The surface that the binder covered on its target, an IraD/Gp25-like domain-containing protein from Acinetobacter, was a helical face and the strand beside it. Small hydrophobic side chains and tyrosines lay along this face, with charged and polar groups around them. The binder was a minibinder of 85 residues.

Target sequence: MMSCSTGQLLQDEIDSIQQSLTDILSTPLNLRIMRRNYGSRLADLIDQPVNDALIVQLYSAIYTPILRWENRISIEKIAVSNISSGGLMIDLEAVHLLSGQSLNLNIPLKMGAIA

Starting binder sequence: NPEEEEEYEERIDENIQELAKFILQVARRYGGGSSSLPTRILAEGGDYLQSYLQEAEEAISRGELPSIEEIKRRFEEEVEKLLRQ

In silico complex, binder last:
């Protein structure tokens, strides 16, 4: 093993975090009774009209589940785009807490019927 | 009571929009830099707005909605707690 390849290990960790975030944000809340509170309410939100109330609710619906279920990072900024009933794009600026590295994560979410 | 219930629902909708606008304005007030504070304010505001909606739906039968001024004041107190962290 090339032990000086810490960049590959960090990238594997980042890939794992990316998958974890995708799972958290795409899982509807209370889908399974034994996993109470895991997931997010994003799917319910994005089928509503886009207005100021929706935007504010999206921040909470993204930030809170990540804080609860993905503790390897600290969120610095959230940006949301391409909001529709079929999904949205989430851009996160975060810090990987163990390494101190800044991360820029793009999380495309597909929800509901996919064409 | 259908007319009273419809009037309460209109008040709830108005408060939701006004509160959301207020939350955005508060976040912009603190958003002149590279800090995480605006994102934290917006997330706290979303939680607060959701809590208000849940309480308001329960309160329709009781007619006990707080005024918009009280709702805004309580949100500013939550932001002040955030600032002291």
């Amino acid at each position: 093993m090339m032990s000086c390849s810490t960049g590959q290990l960090l990238q594997d960790e980042i890939d794992s975090i990316q998958q974890s975030l995708t799972d958290i944000l795409s899982t509807p809340l209370n889908l399974r009774i034994m996993r109470r509170n895991y997931g997010s309410r994003l799917a319910d939100l994005i089928d509503q009209p886009v207005n100021d109330a929706l935007i504010v609710q999206l921040y909470s619906a993204i930030y809170t589940p990540i804080l609860r279920w993905e503790n390897r990072i600290s969120i610095e900024k959230i940006a949301v785009s391409n909001i529709s009933s079929g999904g949205l794009m989430i851009d996160l600026e975060a810090v990987h807490l163990l390494s101190g590295q800044s991360l820029n994560l793009n999380i495309p979410l597909k929800m509901g019927a996919i064409a | 009571n259908p007319e009273e219930e419809e009037e309460y629902e209109e008040r709830i909708d108005e408060n939701i929009q006004e509160l959301a606008k207020f939350i955005l304005q508060v976040a912009r007030r603190y958003g002149g830099g590279s800090s995480s504070l605006p994102t934290r304010i917006l997330a706290e505001g979303g939680d607060y707005l959701q809590s208000y909606l849940q309480e308001a739906e329960e309160a329709i039968s009781r007619g006990e909605l707080p005024s918009i001024e009280e709702i805004k004041r309580r949100f500013e107190e939550e932001v002040e707690k955030l600032l002291r962290q």

The binder's first helix lay against target Asp52, Ala53 and Val56, while its second ran past target Gln57, Tyr59 and Tyr63 to the strand. Each step added mutations to the best design so far, called the template, and was judged against it. All structures and binding outcomes were computational estimates, and none was measured.

The first step made A20G and L24M in the first helix, where Ala20 rested on target Asp52 and Ala53, and Leu24 on Asp52 and Val56. By the model's reckoning, the variant was a far weaker binder than the template. No reliable complex emerged. Glycine may have loosened the helix, or the flexible methionine may have fitted less snugly than leucine.

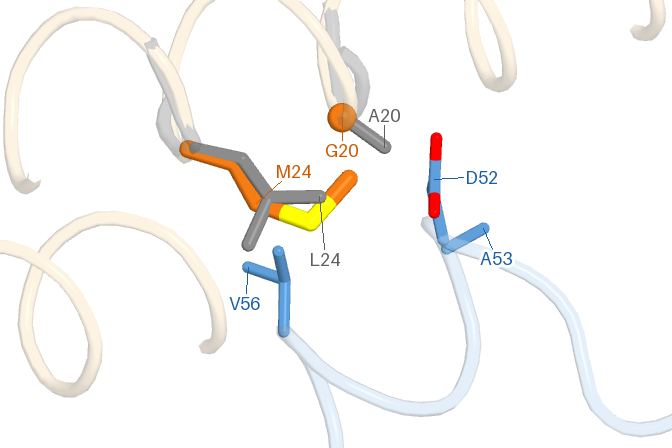
A20G and L24M are overlaid on the template's pose, with old side chains in gray, new ones in orange and target Asp52, Ala53 and Val56 in blue. Only one of the repeated predictions is pictured each time, with dashes for its possible hydrogen bonds; the text counts only contacts that most of the models share.

The second step combined I16V, S35D and E55R. Binder Ile16 grazed target Ala53, the loop residue Ser35 grazed target Glu76, and Glu55 had no lasting contact. The variant was expected to bind much less avidly, and it could not be placed with confidence. Repulsion between the new aspartate and Glu76 was one possible cause.

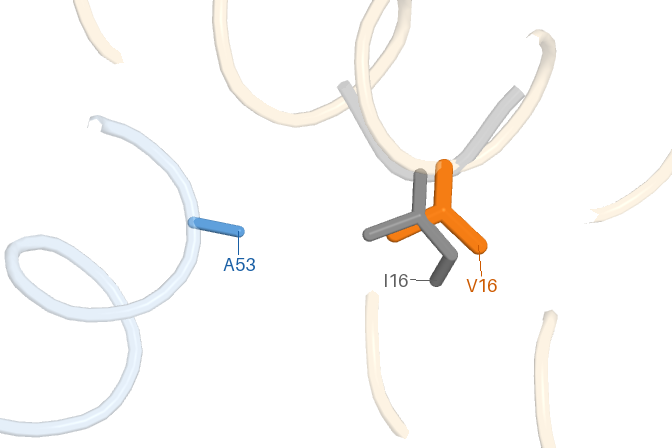
I16V is overlaid on the template's pose beside target Ala53.

Next came A43S and L49K in the second helix, where Ala43 lay against target Tyr63, and Leu49 against Ala53 and Gln57. Predicted affinity went down sharply, leaving no dependable pose. Both mutations put polar groups where nonpolar ones had packed, probably making the surface costlier to bury.

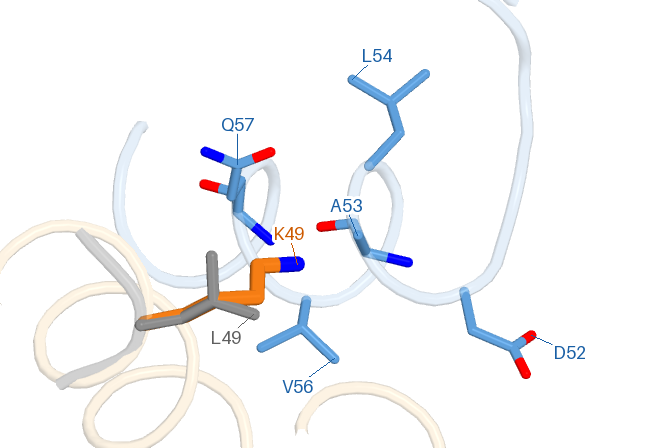
L49K is superimposed on the template's pose near target Ala53, Val56 and Gln57.

The fourth step made A20M, T39P and A43D. Binder Ala20 sat on target Asp52 and Ala53, Thr39 on Tyr63, Lys77 and Ile78, and Ala43 on Tyr63. Here the mutations greatly lowered computed binding, and the docking became uncertain. Each was suspect, since methionine added bulk, proline could distort the helix, and aspartate brought a charge against an aromatic ring.

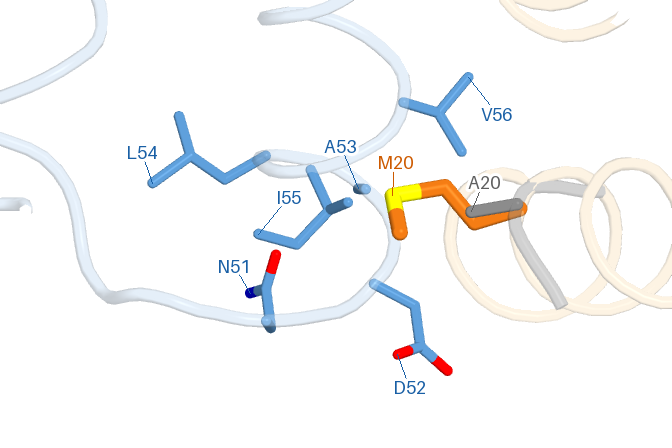
A20M is laid onto the template's pose beside target residues Asn51 to Val56.

A20M was then joined by S36R and L42A. Besides the alanine facing target Asp52 and Ala53, this replaced a serine touching Glu76 and a leucine touching Tyr59. In this binder, the mutations severely reduced modelled binding. No trustworthy pose remained to show whether arginine reached Glu76. Crowding at position 20 or lost packing against Tyr59 could have been responsible.

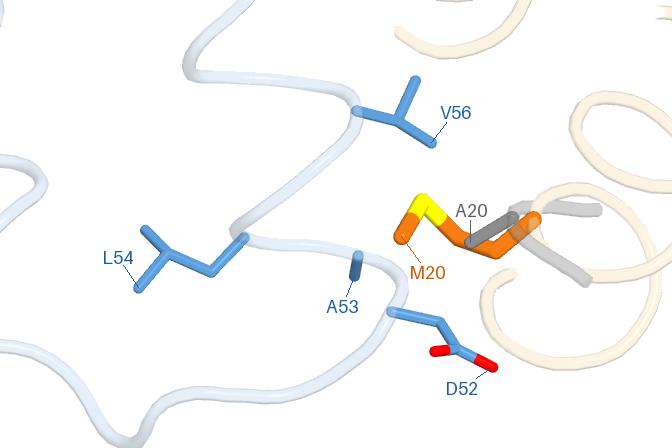
A20M is overlaid on the template's pose near target Asp52, Ala53, Leu54 and Val56.

The sixth step put A20M with A43Q and G46L. The two alanines met target Asp52, Ala53 and Tyr63, and Gly46 brushed Val56, Gln57 and Ser60. The combination was predicted to impair binding badly, and it gave no clear docking. All three mutations enlarged small residues, which suggested that the helices lay too close to the target to accept the added volume.

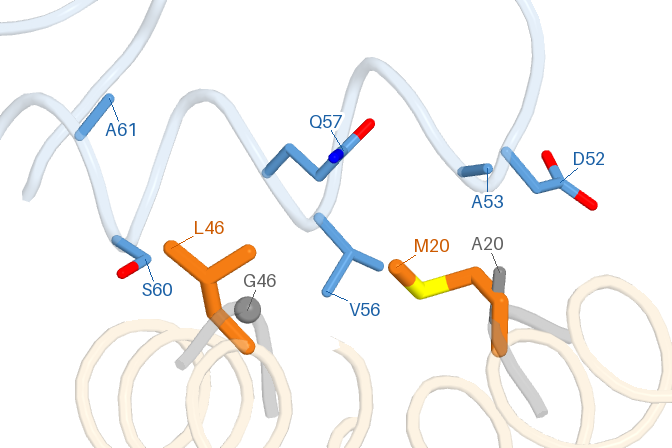
A20M and G46L are superimposed on the template's pose near target Ala53, Val56, Gln57 and Ser60.

K21N and D47H altered two charged binder residues: Lys21, which skimmed target Asp52, and Asp47, which hydrogen-bonded to target Ser60. The model judged the variant a much weaker binder and could not position it reliably. Asparagine's poor helix propensity may have mattered, but the old contacts did not readily explain so large a loss.

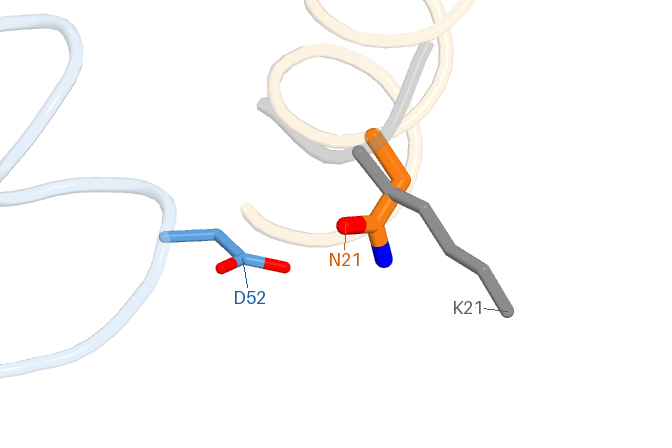
K21N is laid onto the template's pose beside target Asp52.

The eighth step made L24M, L42V and D47R. Binder Leu24 covered target Asp52 and Val56, Leu42 leaned on Tyr59, and Asp47 bonded to Ser60. This binder was expected to hold the target far less avidly, and its placement was unresolved. Valine, shorter than leucine and less suited to a helix, may have weakened the Tyr59 contact, although its effect was not isolated.

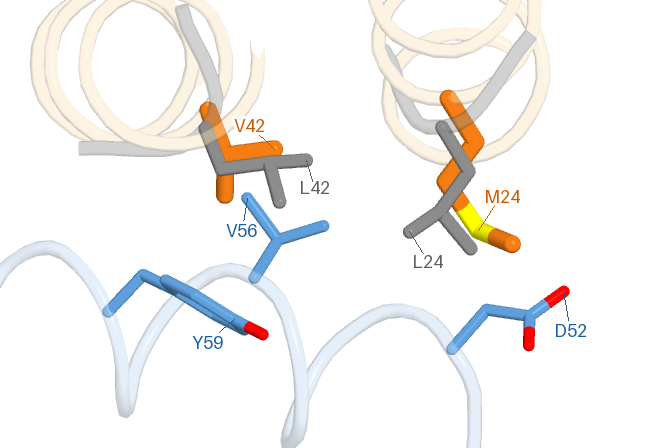
L24M and L42V are overlaid on the template's pose with target Asp52, Val56 and Tyr59.

I23T, G46A and L49A followed. Binder Ile23 pressed on target Val56, Gly46 lightly touched Val56, Gln57 and Ser60, and Leu49 covered Ala53 and Gln57. Predicted affinity fell steeply, with no credible complex. Trimming two hydrophobic side chains probably left the target helix poorly covered, and the new methyl at position 46 may have lacked room.

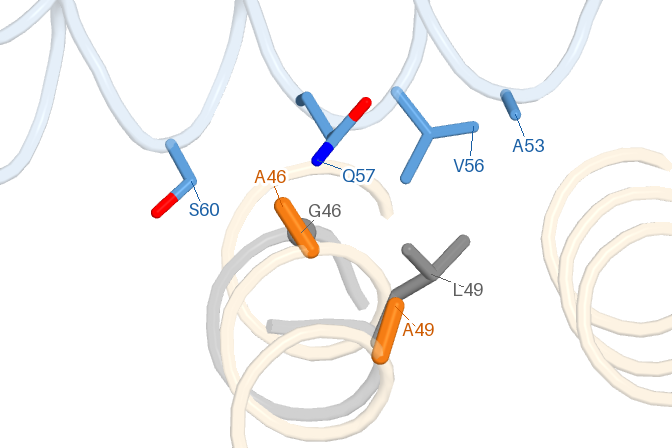
G46A and L49A are superimposed on the template's pose with target Ala53, Val56, Gln57 and Ser60.

The tenth step introduced L24I, S35T and L49Y. Binder Leu24 met target Asp52 and Val56, Ser35 just reached Glu76, and Leu49 met Ala53 and Gln57. Here the mutations lowered computed binding by a wide margin. Ile24 and Thr35 kept the same partners and Tyr49 added target Val56, but the binder shifted. The larger ring or the branched isoleucine may have displaced it, so an extra contact did not imply a better fit.

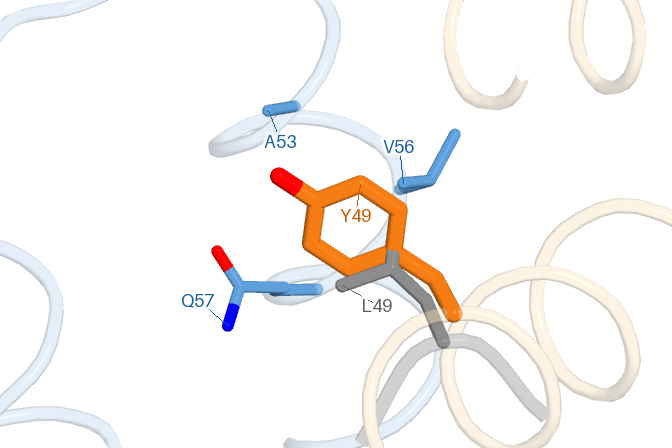
L49Y is shown with target Ala53, Val56 and Gln57.

L42V and G45P changed the second helix, where Leu42 lay on target Tyr59 and Gly45 grazed Val56. In this binder, the pair greatly reduced predicted binding, and no pose was convincing. Proline lacks the amide hydrogen needed within a helix and likely disrupted it, perhaps compounding poorer packing by valine.

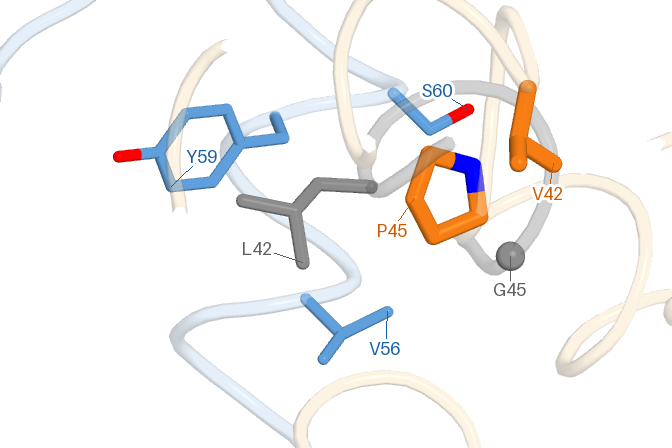
L42V and G45P are laid onto the template's pose with target Val56, Tyr59 and Ser60.

The twelfth step made I16V, G45K and L49A. Binder Ile16 and Gly45 made glancing contact with target Ala53 and Val56, respectively, while Leu49 rested on Ala53 and Gln57. The set heavily impaired modelled binding and left the pose in doubt. Losing the leucine's surface and forcing lysine toward a valine were both plausible causes.

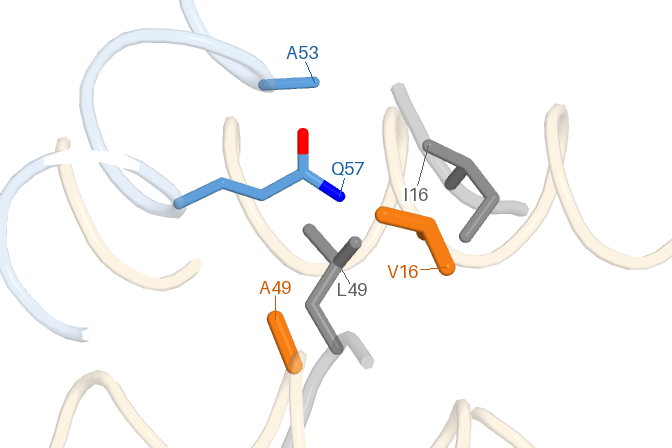
L49A and I16V are shown with target Ala53 and Gln57.

S36F and A43L replaced small binder residues lying against target Glu76 and Tyr63, respectively. By the model's estimate, this was a far weaker binder, with no settled position. Added hydrophobicity apparently did not help where there was little room or where the neighbor was charged.

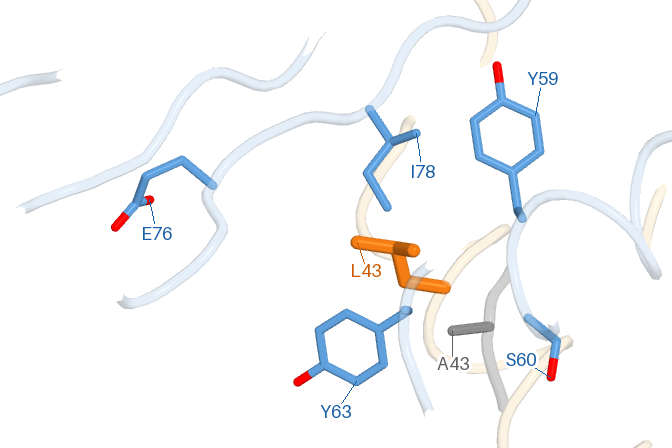
A43L is shown among target Tyr59, Ser60, Tyr63, Glu76 and Ile78.

The fourteenth step made S35R and Q50D. Binder Ser35 skimmed target Glu76, and Gln50 hydrogen-bonded to target Arg41 and Gln57. The variant was expected to bind more avidly than the template. Arg35 formed a salt bridge with target Glu93, while Asp50 formed one with Arg41 and kept the hydrogen bond to Gln57. Complementary charges at the edges of an intact core probably explained the gain, though neither mutation was tested alone. Both were carried forward in the new template.

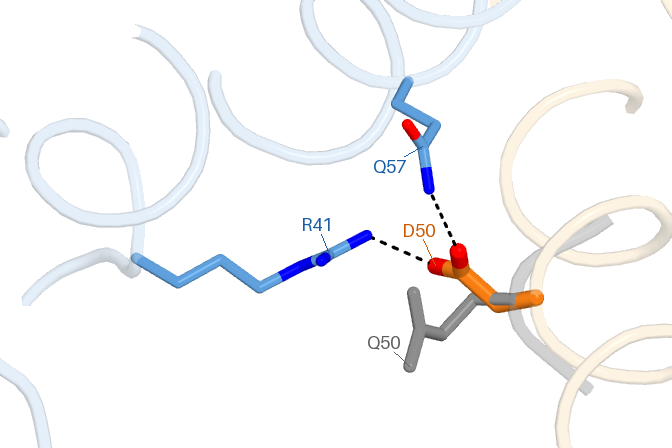
Q50D is shown with target Arg41 and Gln57.

On this template, L24Y and A43F replaced the leucine facing target Asp52 and Val56 and the alanine facing Tyr63. Predicted affinity dropped a long way. The binder took a different pose, with Tyr24 on target Leu67, Ser74 and Ile75, and Phe43 on Arg68 and Trp69. One or both rings were probably too large for the original interface.

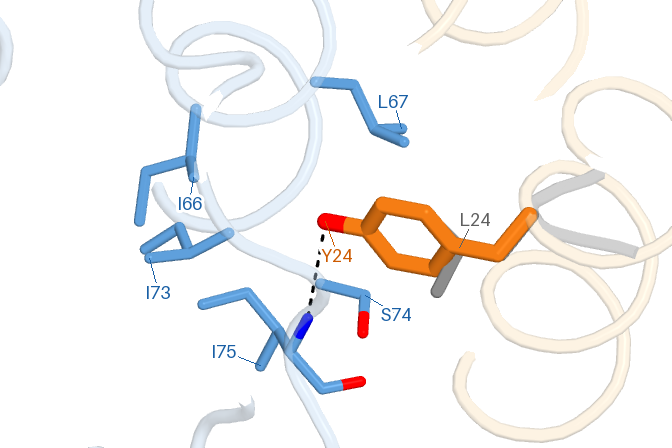
L24Y is shown near target Leu67, Ser74 and Ile75, with the old binder laid onto the new pose.

The sixteenth step combined I16V, K21R and D47L. Binder Ile16 brushed target Ala53, Lys21 brushed Asp52, and Asp47 hydrogen-bonded to Ser60. Here the mutations raised computed binding, and all three entered the template. Val16 and Arg21 kept their light contacts, while Leu47 gave up the hydrogen bond and only grazed target Ser60 and Thr64. Elsewhere, binder Leu49 gained target Val56, and Arg35 settled against target Lys77 despite their like charges. Removing a carboxylate from the interface may have eased its burial, but the contacts offered no clear explanation.

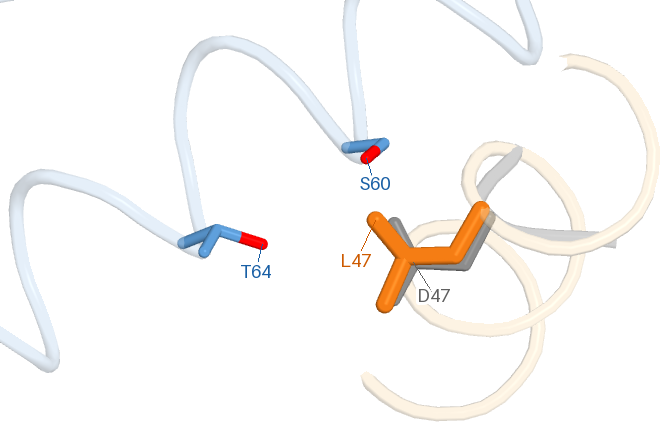
D47L is shown with target Ser60 and Thr64.

Q17V, A20Q and L49Q came next. Binder Gln17 lay on target Asn51, Ala20 on Asp52 and Ala53, and Leu49 on Ala53, Val56 and Gln57. In this binder, the mutations sharply reduced predicted binding, and no reliable arrangement was found. Glutamine may have been too large at position 20 and too polar at position 49.

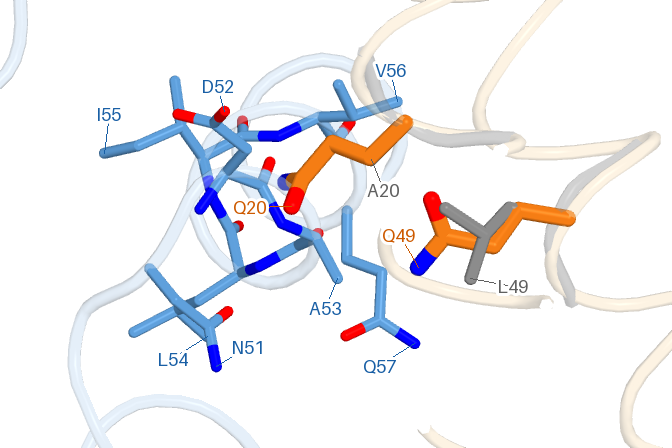
A20Q and L49Q are overlaid on the template's pose beside target residues Asn51 to Gln57.

The eighteenth step made E6R and Y8F early in the first helix, where neither old residue had steady contact with the target. The pair left modelled binding about where it was, and the template was retained. The new residues also made no lasting contact, which probably explained why even a charge reversal mattered little.

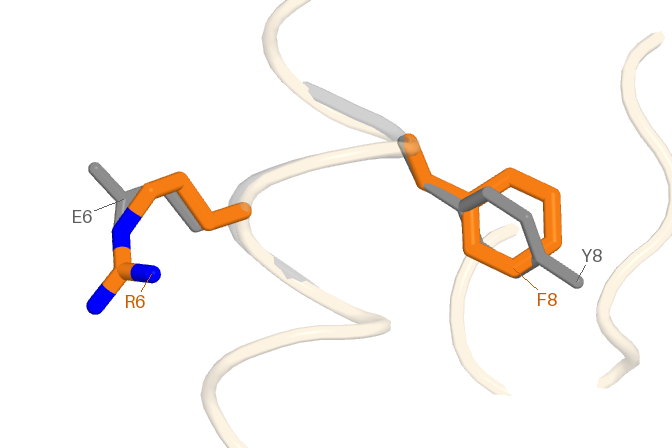
E6R and Y8F are shown with no target residue near enough to be drawn.

The nineteenth step made L42F and G45Q, replacing the leucine on target Tyr59 and the glycine near Val56. The model rated the variant a much weaker binder than the template and could not dock it convincingly. Both mutations added bulk, which may have held the second helix away from the target.

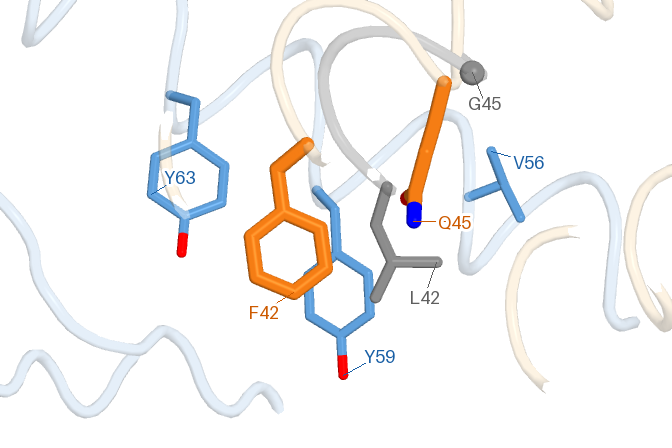
L42F and G45Q are superimposed on the template's pose with target Val56, Tyr59 and Tyr63.

The best design overall carried I16V, K21R, S35R, D47L and Q50D. It was predicted to bind better than the starting design, and its interface was modelled with confidence.

Final binder sequence: NPEEEEEYEERIDENVQELARFILQVARRYGGGSRSLPTRILAEGGLYLDSYLQEAEEAISRGELPSIEEIKRRFEEEVEKLLRQ

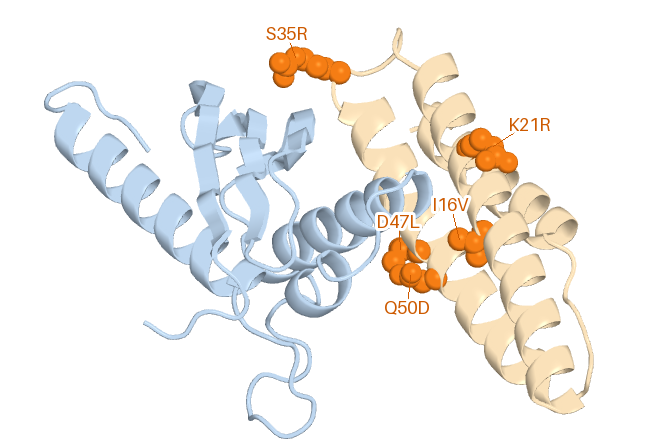
The whole final complex is shown with the target in pale blue, the binder in pale orange and the side chains that differ from the start as orange spheres.

The predictions favored a binder that fitted closely around the target helix. Binder Ile23, Leu24 and Leu49 supplied aliphatic cover for target Val56, and Leu42 did so for Tyr59. Small residues appeared to permit the close approach: Ala20 against target Asp52 and Ala53, Ala43 against Tyr63, and the glycines at 45 and 46. Binder Thr39 and Arg40 also lay on Tyr63, with Thr39 touching target Ile78 and hydrogen-bonding to the backbone of Glu76, while Gln17 and Ser36 rested on target Asn51 and Glu76.

At the rim, the predictions favored complementary charge, with arginine at binder position 35 bridging target Glu76 and Glu93 in the final complex, and aspartate at 50 engaging Arg41 and Gln57. The hydrogen bond from position 47 was dispensable. Because mutations always came in groups, the needs of single positions remained inferences, but the predictions consistently disfavored sets that enlarged the small interface residues, put proline in the second helix, or made the core leucines shorter, polar or aromatic.